# Mutations at the Antibody Interface of ThiamineS

The target was the ThiamineS protein from *Methanosalsum*, and the binder was an antibody Fv.

Target sequence: MSKKINLKLLMGNKSEKKMDVDDECTYEELLNILDINPETVLVLNNGQAVPLDEIIDSGDLTILKIVSGG

Starting binder, heavy and light chains, each numbered sequentially: VH: QVQLVQSGAEVKKPGASVKVSCKASGYTFTFNDIHWVRQAPGQGLEWMGYIKTSNGATEYNQKFKDRVTMTRDTSTSTVYMELSSLRSEDTAVYYCARVVGKRYGMSYWGQGTLVTVSS VL: DVVMTQSPLSLPVTLGQPASISCRSSQSLLDSRGDNLLHWFQQRPGQSPRRLIYKVSKRSSGVPDRFSGSGSGTDFTLKISRVEAEDVGVYYCSQSLHTPPTFGGGTKVEIK

Structure prediction before any mutation:
């Protein structure tokens, strides 16, 4: 069984993407599918940061690039 | 669709070995560990061990430690469980199961492989 | 090893009536994030197990809402609000916090 997710990618450029993932896909697995290094981003579910080893439980996600301060 | 498809039933004599395969599809193979659980006829479920598909590391139930070997082949998305020195009490259905992480337990199970050990 | 004790071992039920299965663990199943790592599996006759509920109360995809779970620490319950014919089978609780993971002895649900 699969579920649909909506992604907002804030990684230099803004982009949006809709995709299907398996019903027990974790946030870390999603980042791997997207070829994103998990150490470089923050994943937000409805505005709240999530542990990457949790199963995705909402379809509205934001992936935000972490930039070092000056 | 997540699927775990196991190799077919086996009949073995005491003292032989059996190697059961489990082919995974529908997810990123290296992100979820595969556990093995067996069920003797009319009995409950017994955990045998697991393999981390990312690197091949294993952990076995102490009951089986000297007789079980688990391996994986990432190019075919397949794990294998080999049990040696078979005895009649090893007659069981052997299941592979996908574990996303220990917090979620065994989510998807293979169809099972009957191994019969008879003299 | 953590012992998982289920009751009853056999549960004959009338179609449309509720069913309740108890599971007790010999150690607390509460993890450091505040979740109890207790899961429920259904094994229909002739089939492999499937996970019904994880972390006490969360239903797996495709599991009908007549299945619910509750409990904490060492005492847990699976309820079926209205038993249907397809609910016949053996139900197992399982813990995944402690190594090795262990299963209850099973509860056989059948229609009387």
């Amino acid at each position: 069984m699969s579920k649909k997710i909506n992604l907002k990618l804030l990684m230099g450029n803004k982009s949006e993407k809709k995709m299907d993932v398996d019903d027990e896909c974790t946030y870390e697995e999603l980042l791997n599918i997207l070829d994103i290094n998990p150490e470089t981003v923050l994943v937000l579910n409805n505005g709240q940061a999530v542990p990457l080893d949790e199963i995705i439980d909402s379809g509205d996600l934001t992936i935000l690039k972490i930039v070092s301060g000056g | 669709q997540v699927q775990l498809v196991q190799s077919g039933a086996e009949v073995k004599k005491p003292g032989a070995s059996v190697k059961v395969s489990c082919k995974a599809s529908g997810y990123t193979f290296t992100f979820n560990d595969i556990h093995w659980v067996r069920q003797a006829p009319g009995q409950g479920l017994e955990w045998m061990g697991y393999i981390k598909t990312s690197n091949g590391a294993t952990e076995y139930n102490q009951k089986f430690k000297d007789r079980v070997t688990m391996t994986r082949d990432t190019s075919t998305s397949t794990v294998y469980m080999e049990l040696s020195s078979l005895r009649s009490e090893d007659t069981a259905v052997y299941y592979c199961a996908r574990v996303v992480g220990k917090r979620y337990g065994m989510s998807y199970w293979g169809q099972g492989t009957l191994v019969t050990v008879s003299s | 090893d953590v012992v998982m004790t289920q009751s009853p071992l056999s549960l004959p039920v009338t179609l449309g009536q509720p069913a309740s299965i108890s599971c007790r663990s010999s150690q607390s199943l509460l993890d450091s994030r505040g979740d109890n790592l207790l899961h429920w599996f259904q094994q229909r006759p002739g089939q492999s197990p499937r996970r019904l509920i994880y972390k006490v109360s969360k239903r797996s995809s495709g599991v009908p809402d007549r299945f619910s779970g509750s409990g904490s620490g060492t005492d847990f319950t699976l309820k079926i609000s209205r038993v249907e014919a397809e609910d016949v089978g053996v139900y197992y609780c399982s813990q995944s916090l402690h190594t090795p993971p262990t299963f209850g002895g099973g509860t056989k649900v059948e229609i009387k």

All structures and binding effects described here were computed from models, and none has been tested by experiment.

## CDR-H1 and the middle of CDR-H3

The first design combined N32Y in heavy CDR-H1 with G101K in heavy CDR-H3. In the starting design, heavy N32 only grazed E29 on the target's helix, and heavy G101, lacking a side chain, made no steady contact. Predicted affinity for the target after N32Y and G101K improved, and the double mutant became the incumbent. In the model, heavy Y32 hydrogen-bonded to and packed against target D22 and E29, while heavy K101 formed a salt bridge with target E28 and lay against D53. The likely reason is that a polar aromatic ring and a positive charge were both added beside an acidic surface, although the two contributions were not separated.

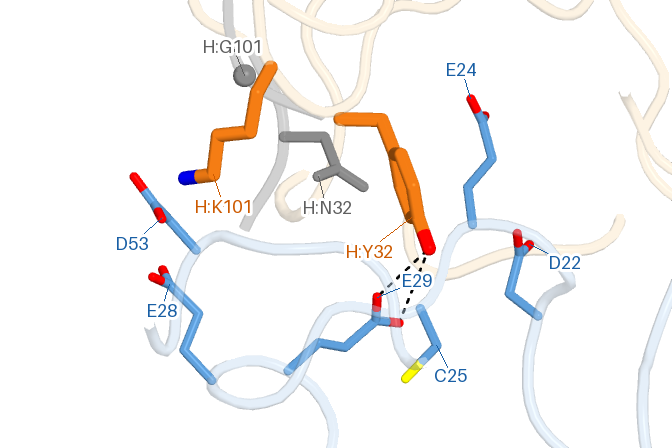
Close-up of heavy N32Y and G101K near target D22, E28, E29 and D53, with the old side chains in gray, the new ones in orange and the target's residues in blue. Throughout, dashed lines are the polar contacts of just the one model drawn; the text counts only contacts that most of the models share.

The next design paired Y32W with R98S, both in the heavy chain. Y32 held the contacts with target D22 and E29 just described, and R98, in CDR-H3, made salt bridges with target D22, D23 and E24. The combined Y32W and R98S change was predicted to hurt binding severely, so the incumbent stayed. Neither new side chain could be placed reliably, which leaves no contacts to interpret. One plausible factor is that serine carries no charge with which to answer three acids.

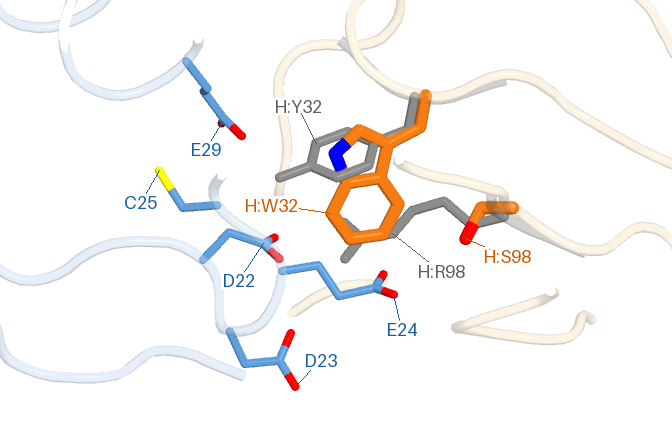
Close-up of heavy Y32W and R98S, laid onto the earlier design's pose, near target D22, D23, E24 and E29.

Heavy T28L, in CDR-H1, was then tried with light P101W, in CDR-L3. Neither original residue had a steady contact with the target. With T28L and P101W in place, the binder was predicted to outperform the incumbent, and it took over that role. Heavy L28 now packed against target E29 and I33, whereas light W101 still touched nothing steadily. The greasy leucine probably suited the exposed face of I33, but the pair was never split, so the tryptophan's share is unknown.

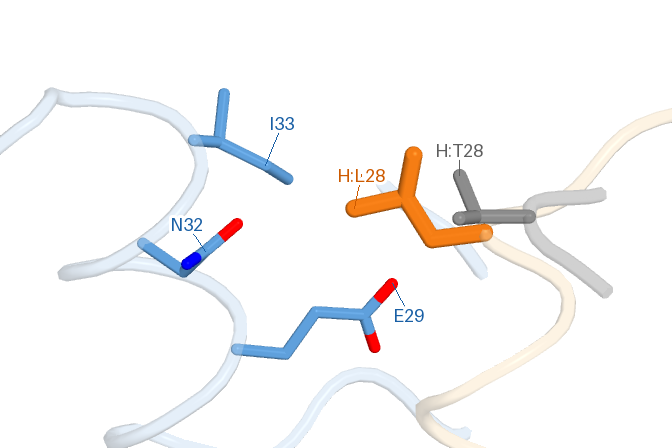
Close-up of heavy T28L near target E29, N32 and I33.

## Heavy position 32 and its partners

Two heavy-chain mutations followed, Y32R and Y104H. In the incumbent, Y32 hydrogen-bonded to and packed on target E29. Y104, in CDR-H3, hydrogen-bonded to target E54 and to the backbone of I55, and packed on I55. With Y32R and Y104H made, recognition of the target was predicted to deteriorate, and the design was set aside. R32 did gain salt bridges with target D22 and E29 and a hydrogen bond to the backbone of E24. H104, however, kept only its packing on I55, and heavy L28 lost its contacts with E29 and I33. The new charge pairing apparently did not make up for these losses.

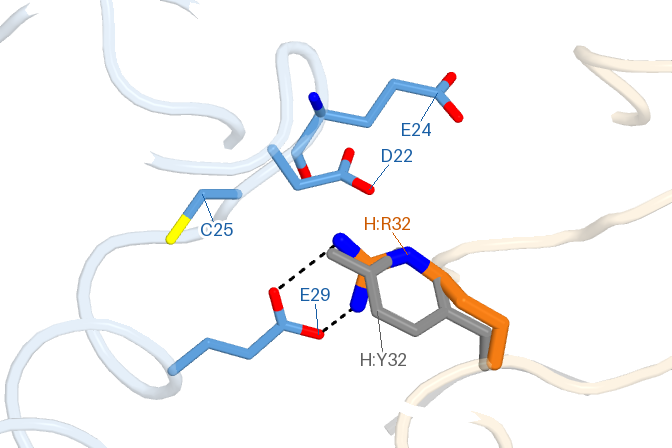
Close-up of heavy Y32R near target D22, E24 and E29.

Y32R returned alongside light R33N. Heavy Y32 had the same contacts with target E29 as before, and light R33, in CDR-L1, formed salt bridges with target D53 and E54. Under Y32R and R33N, the predicted affinity of the binder moved sharply downward, and the incumbent was kept. Heavy R32 bridged to E29 and hydrogen-bonded to the backbone of E24, but light N33 had no steady contact, and the salt bridge from heavy K101 to E28 disappeared. Asparagine is uncharged, so the loss of pairing with D53 and E54 is a reasonable partial explanation.

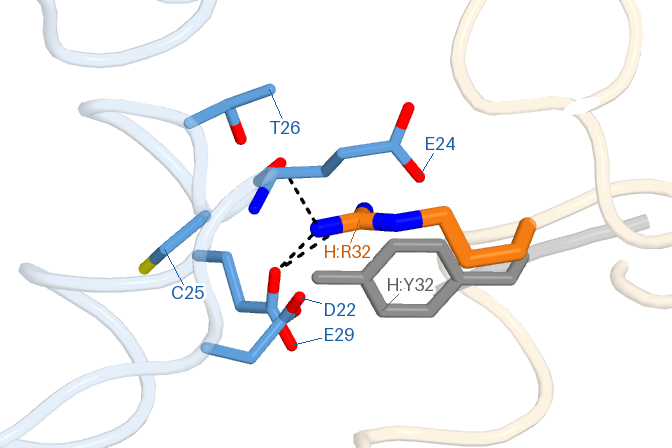
Close-up of heavy Y32R near target D22, E24, T26 and E29.

## Heavy position 27, at the start of CDR-H1

Heavy Y27S was tested alone. Y27 sat at the edge of the interface, with only a light touch on target D22. With Y27S introduced, the predicted affinity of the binder fell steeply, and the mutation was not carried forward. S27 touched D22 just as lightly, so the direct contact does not explain the drop. The changes lay elsewhere: heavy Y32 no longer packed on E29, heavy V100 left I55, and heavy K101 lost its bridge to E28, although heavy R98 gained contacts with D23 and E24. Perhaps the bulky ring of Y27 supported its neighbors.

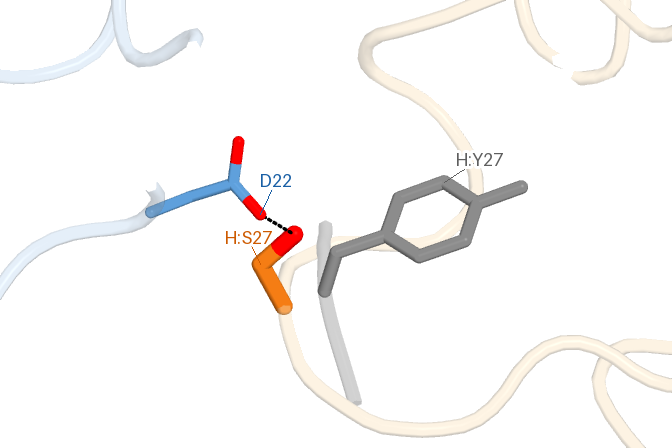
Close-up of heavy Y27S near target D22.

Y27I was next combined with R98K in the heavy chain. Y27 again grazed target D22, and R98 formed salt bridges with D22 and E24. Predicted affinity for the target after Y27I and R98K was greatly reduced, and the incumbent remained. I27 kept the light touch, and K98 kept both bridges and also packed on E24, yet heavy Y32 lost its contacts with E29. Isoleucine has bulk but no aromatic ring, which may matter here; the pairing prevents a firm assignment.

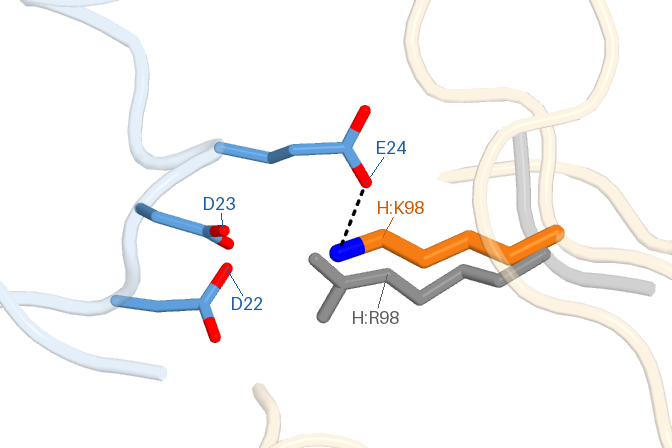
Close-up of heavy R98K near target D22, D23 and E24.

## Heavy position 102, within CDR-H3

K102P was made alone in the heavy chain. K102 had no steady contact with the target. The K102P change was predicted to help binding, and the resulting design became the incumbent. P102 made no steady contact either. Around it, heavy Y32 now packed on target E24 and heavy R98 reached D23, while heavy R103 lost its bridge to D53 and heavy Y104 its hydrogen bond to E54. This mixed exchange does not explain the gain.

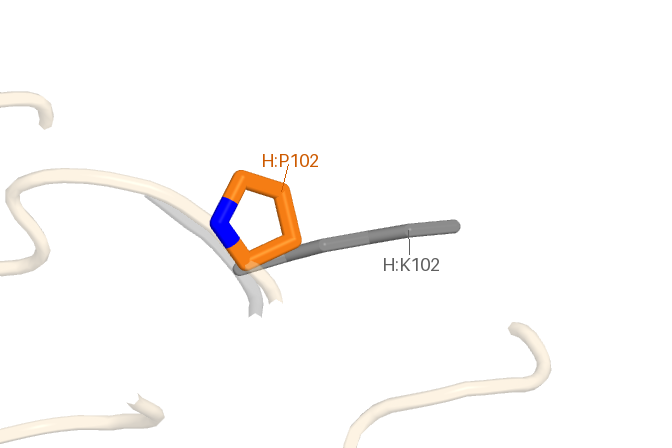
Close-up of heavy K102P, with no target residue close enough to be drawn.

## The end of CDR-H3 beside CDR-L2

Heavy Y108V was paired with light S61G. Y108, late in CDR-H3, hydrogen-bonded to target D23 and to the backbone of M1, and packed on D23; light S61, in CDR-L2, only brushed M1 and D23. With Y108V and S61G in place, the binder was predicted to fall far short of the incumbent, which was retained. V108 had no steady contact, and G61 still brushed the same residues. Valine offers neither a ring nor a polar group, a likely source of the loss.

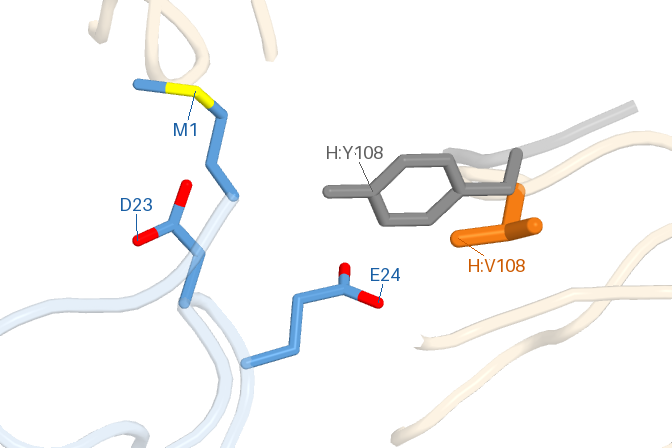
Close-up of heavy Y108V near target M1, D23 and E24.

The same two positions then received heavy Y108L and light S61D, replacing the contacts just described. With these mutations made, recognition of the target was predicted to deteriorate markedly, and the incumbent stood. L108 again touched nothing steadily, while light D61 packed on target D23 with its negative charge close to another. Lost polar contacts and like-charge repulsion may both have contributed.

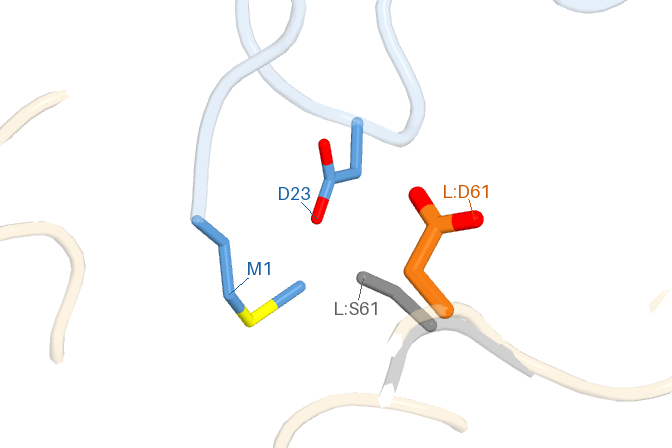
Close-up of light S61D near target M1 and D23.

## Heavy positions 98, 104, 108 and 32

R98K was tried with Y104F in the heavy chain. R98 bridged to target D22, D23 and E24, and Y104 packed on I55 and hydrogen-bonded to its backbone. Under R98K and Y104F, the predicted affinity moved far downward, leaving the incumbent in place. K98 retained D22 and E24 but not D23; F104 retained the packing but, having no hydroxyl, not the hydrogen bond. Either loss could have mattered.

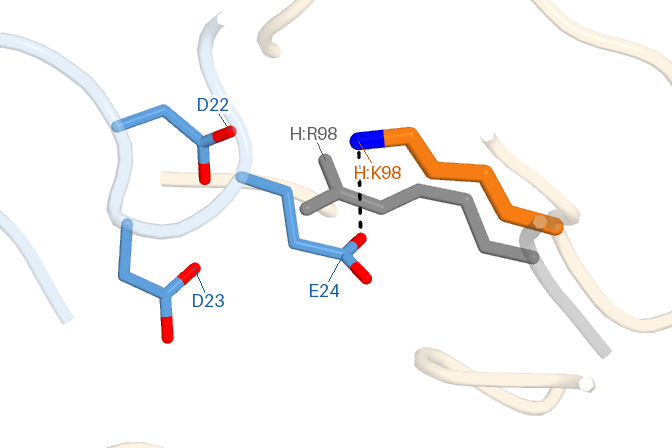
Close-up of heavy R98K near target D22, D23 and E24.

Y104N and Y108E came next, replacing two heavy-chain tyrosines, the first on target I55 and the second on M1 and D23. With both introduced, the predicted affinity fell heavily, and the design was dropped. Neither new side chain was placed reliably. A glutamate near D23 would be expected to meet repulsion.

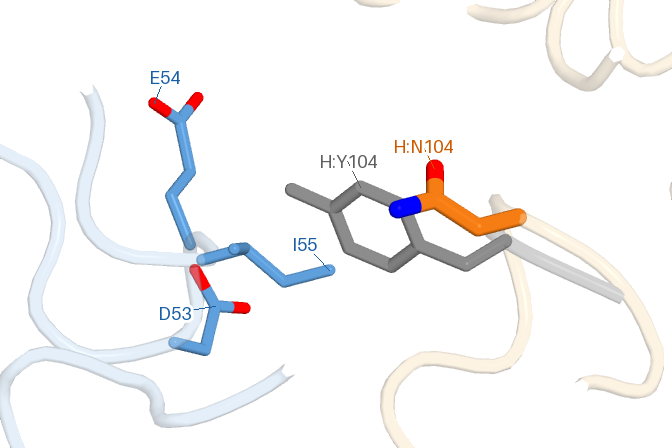
Close-up of heavy Y104N, laid onto the earlier design's pose, near target D53, E54 and I55.

Heavy Y108R was combined with light S61T, at positions where the incumbent had Y108 on target M1 and D23 and S61 brushing both. Predicted affinity for the target after Y108R and S61T was strongly reduced, so neither was adopted. This happened even though R108 bridged to D22 and D23, and T61 packed on M1 and D23 and hydrogen-bonded to D23. Charge alone seemingly could not replace the tyrosine's ring and its hydrogen bond to the M1 backbone.

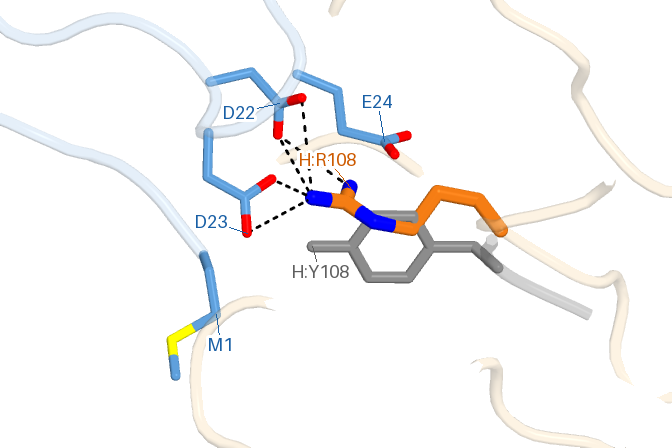
Close-up of heavy Y108R near target M1, D22, D23 and E24.

Y32W and Y104N were then made together in the heavy chain. Y32 packed on target E24 and E29 and hydrogen-bonded to E29; Y104 held I55. The paired change was predicted to hurt binding badly, and the incumbent was unchanged. Neither replacement had a reliable position. Asparagine is much smaller than tyrosine and has no ring to cover I55, which may account for part of the loss.

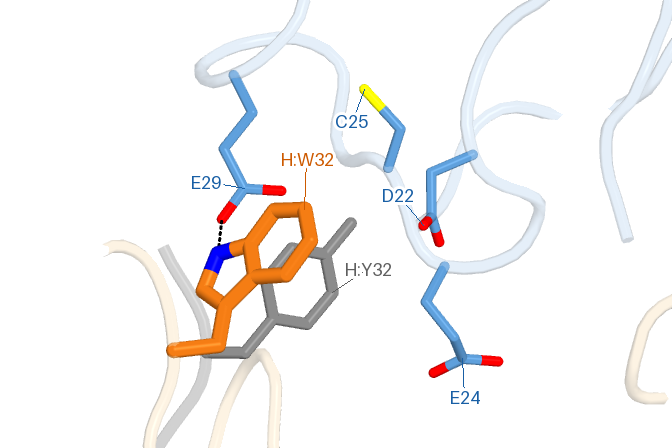
Close-up of heavy Y32W near target D22, E24 and E29.

Y104L was combined with Y108A, again removing the heavy-chain tyrosines at target I55 and at M1 and D23. With both in place, the binder was predicted to trail the incumbent by a wide margin and was rejected. The new side chains could not be placed with confidence, but neither can form a side-chain hydrogen bond, a probable handicap.

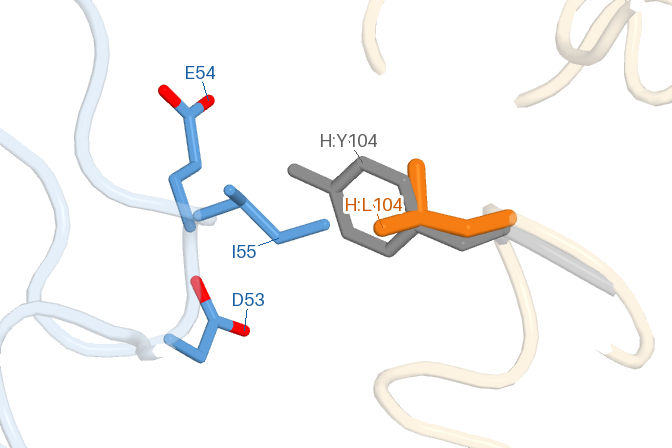
Close-up of heavy Y104L, laid onto the earlier design's pose, near target D53, E54 and I55.

The best design was therefore the one carrying heavy T28L, N32Y, G101K and K102P with light P101W. It was predicted to bind far better than the starting design.

Final binder, heavy and light chains: VH: QVQLVQSGAEVKKPGASVKVSCKASGYLFTFYDIHWVRQAPGQGLEWMGYIKTSNGATEYNQKFKDRVTMTRDTSTSTVYMELSSLRSEDTAVYYCARVVKPRYGMSYWGQGTLVTVSS VL: DVVMTQSPLSLPVTLGQPASISCRSSQSLLDSRGDNLLHWFQQRPGQSPRRLIYKVSKRSSGVPDRFSGSGSGTDFTLKISRVEAEDVGVYYCSQSLHTPWTFGGGTKVEIK

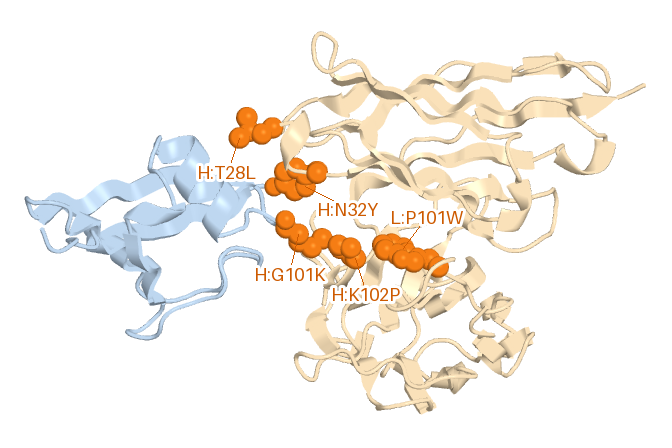
The whole final complex, with the target in pale blue, the binder in pale orange and the side chains that differ from the start as orange spheres.

## What ThiamineS wants from a binder

The target presents a strongly acidic surface, and the predictions favor meeting it with well-placed positive charges set among tyrosines. At heavy position 98 they favor arginine, which reached D22, D23 and E24; lysine and serine both appeared in losing designs, though always with a second mutation. Heavy K101 and light R33 suit E28 and the D53–E54 pair respectively, on similarly paired evidence.

Tyrosine is favored at heavy positions 32, 104 and 108, where it combines a ring with hydrogen bonding. Every replacement tried for these tyrosines came in a losing pair, including arginine at 32 and 108, so added charge is not a dependable substitute. Leucine at heavy 28 fits beside E29 and I33, with the caveat that it arrived with light P101W.

Only two positions gave isolated evidence. Heavy Y27 is best kept despite its slight contact, and proline is favored at heavy 102 for reasons the contacts do not show. Negative side chains near D23 are best avoided, as are small or purely greasy replacements for the contacting tyrosines.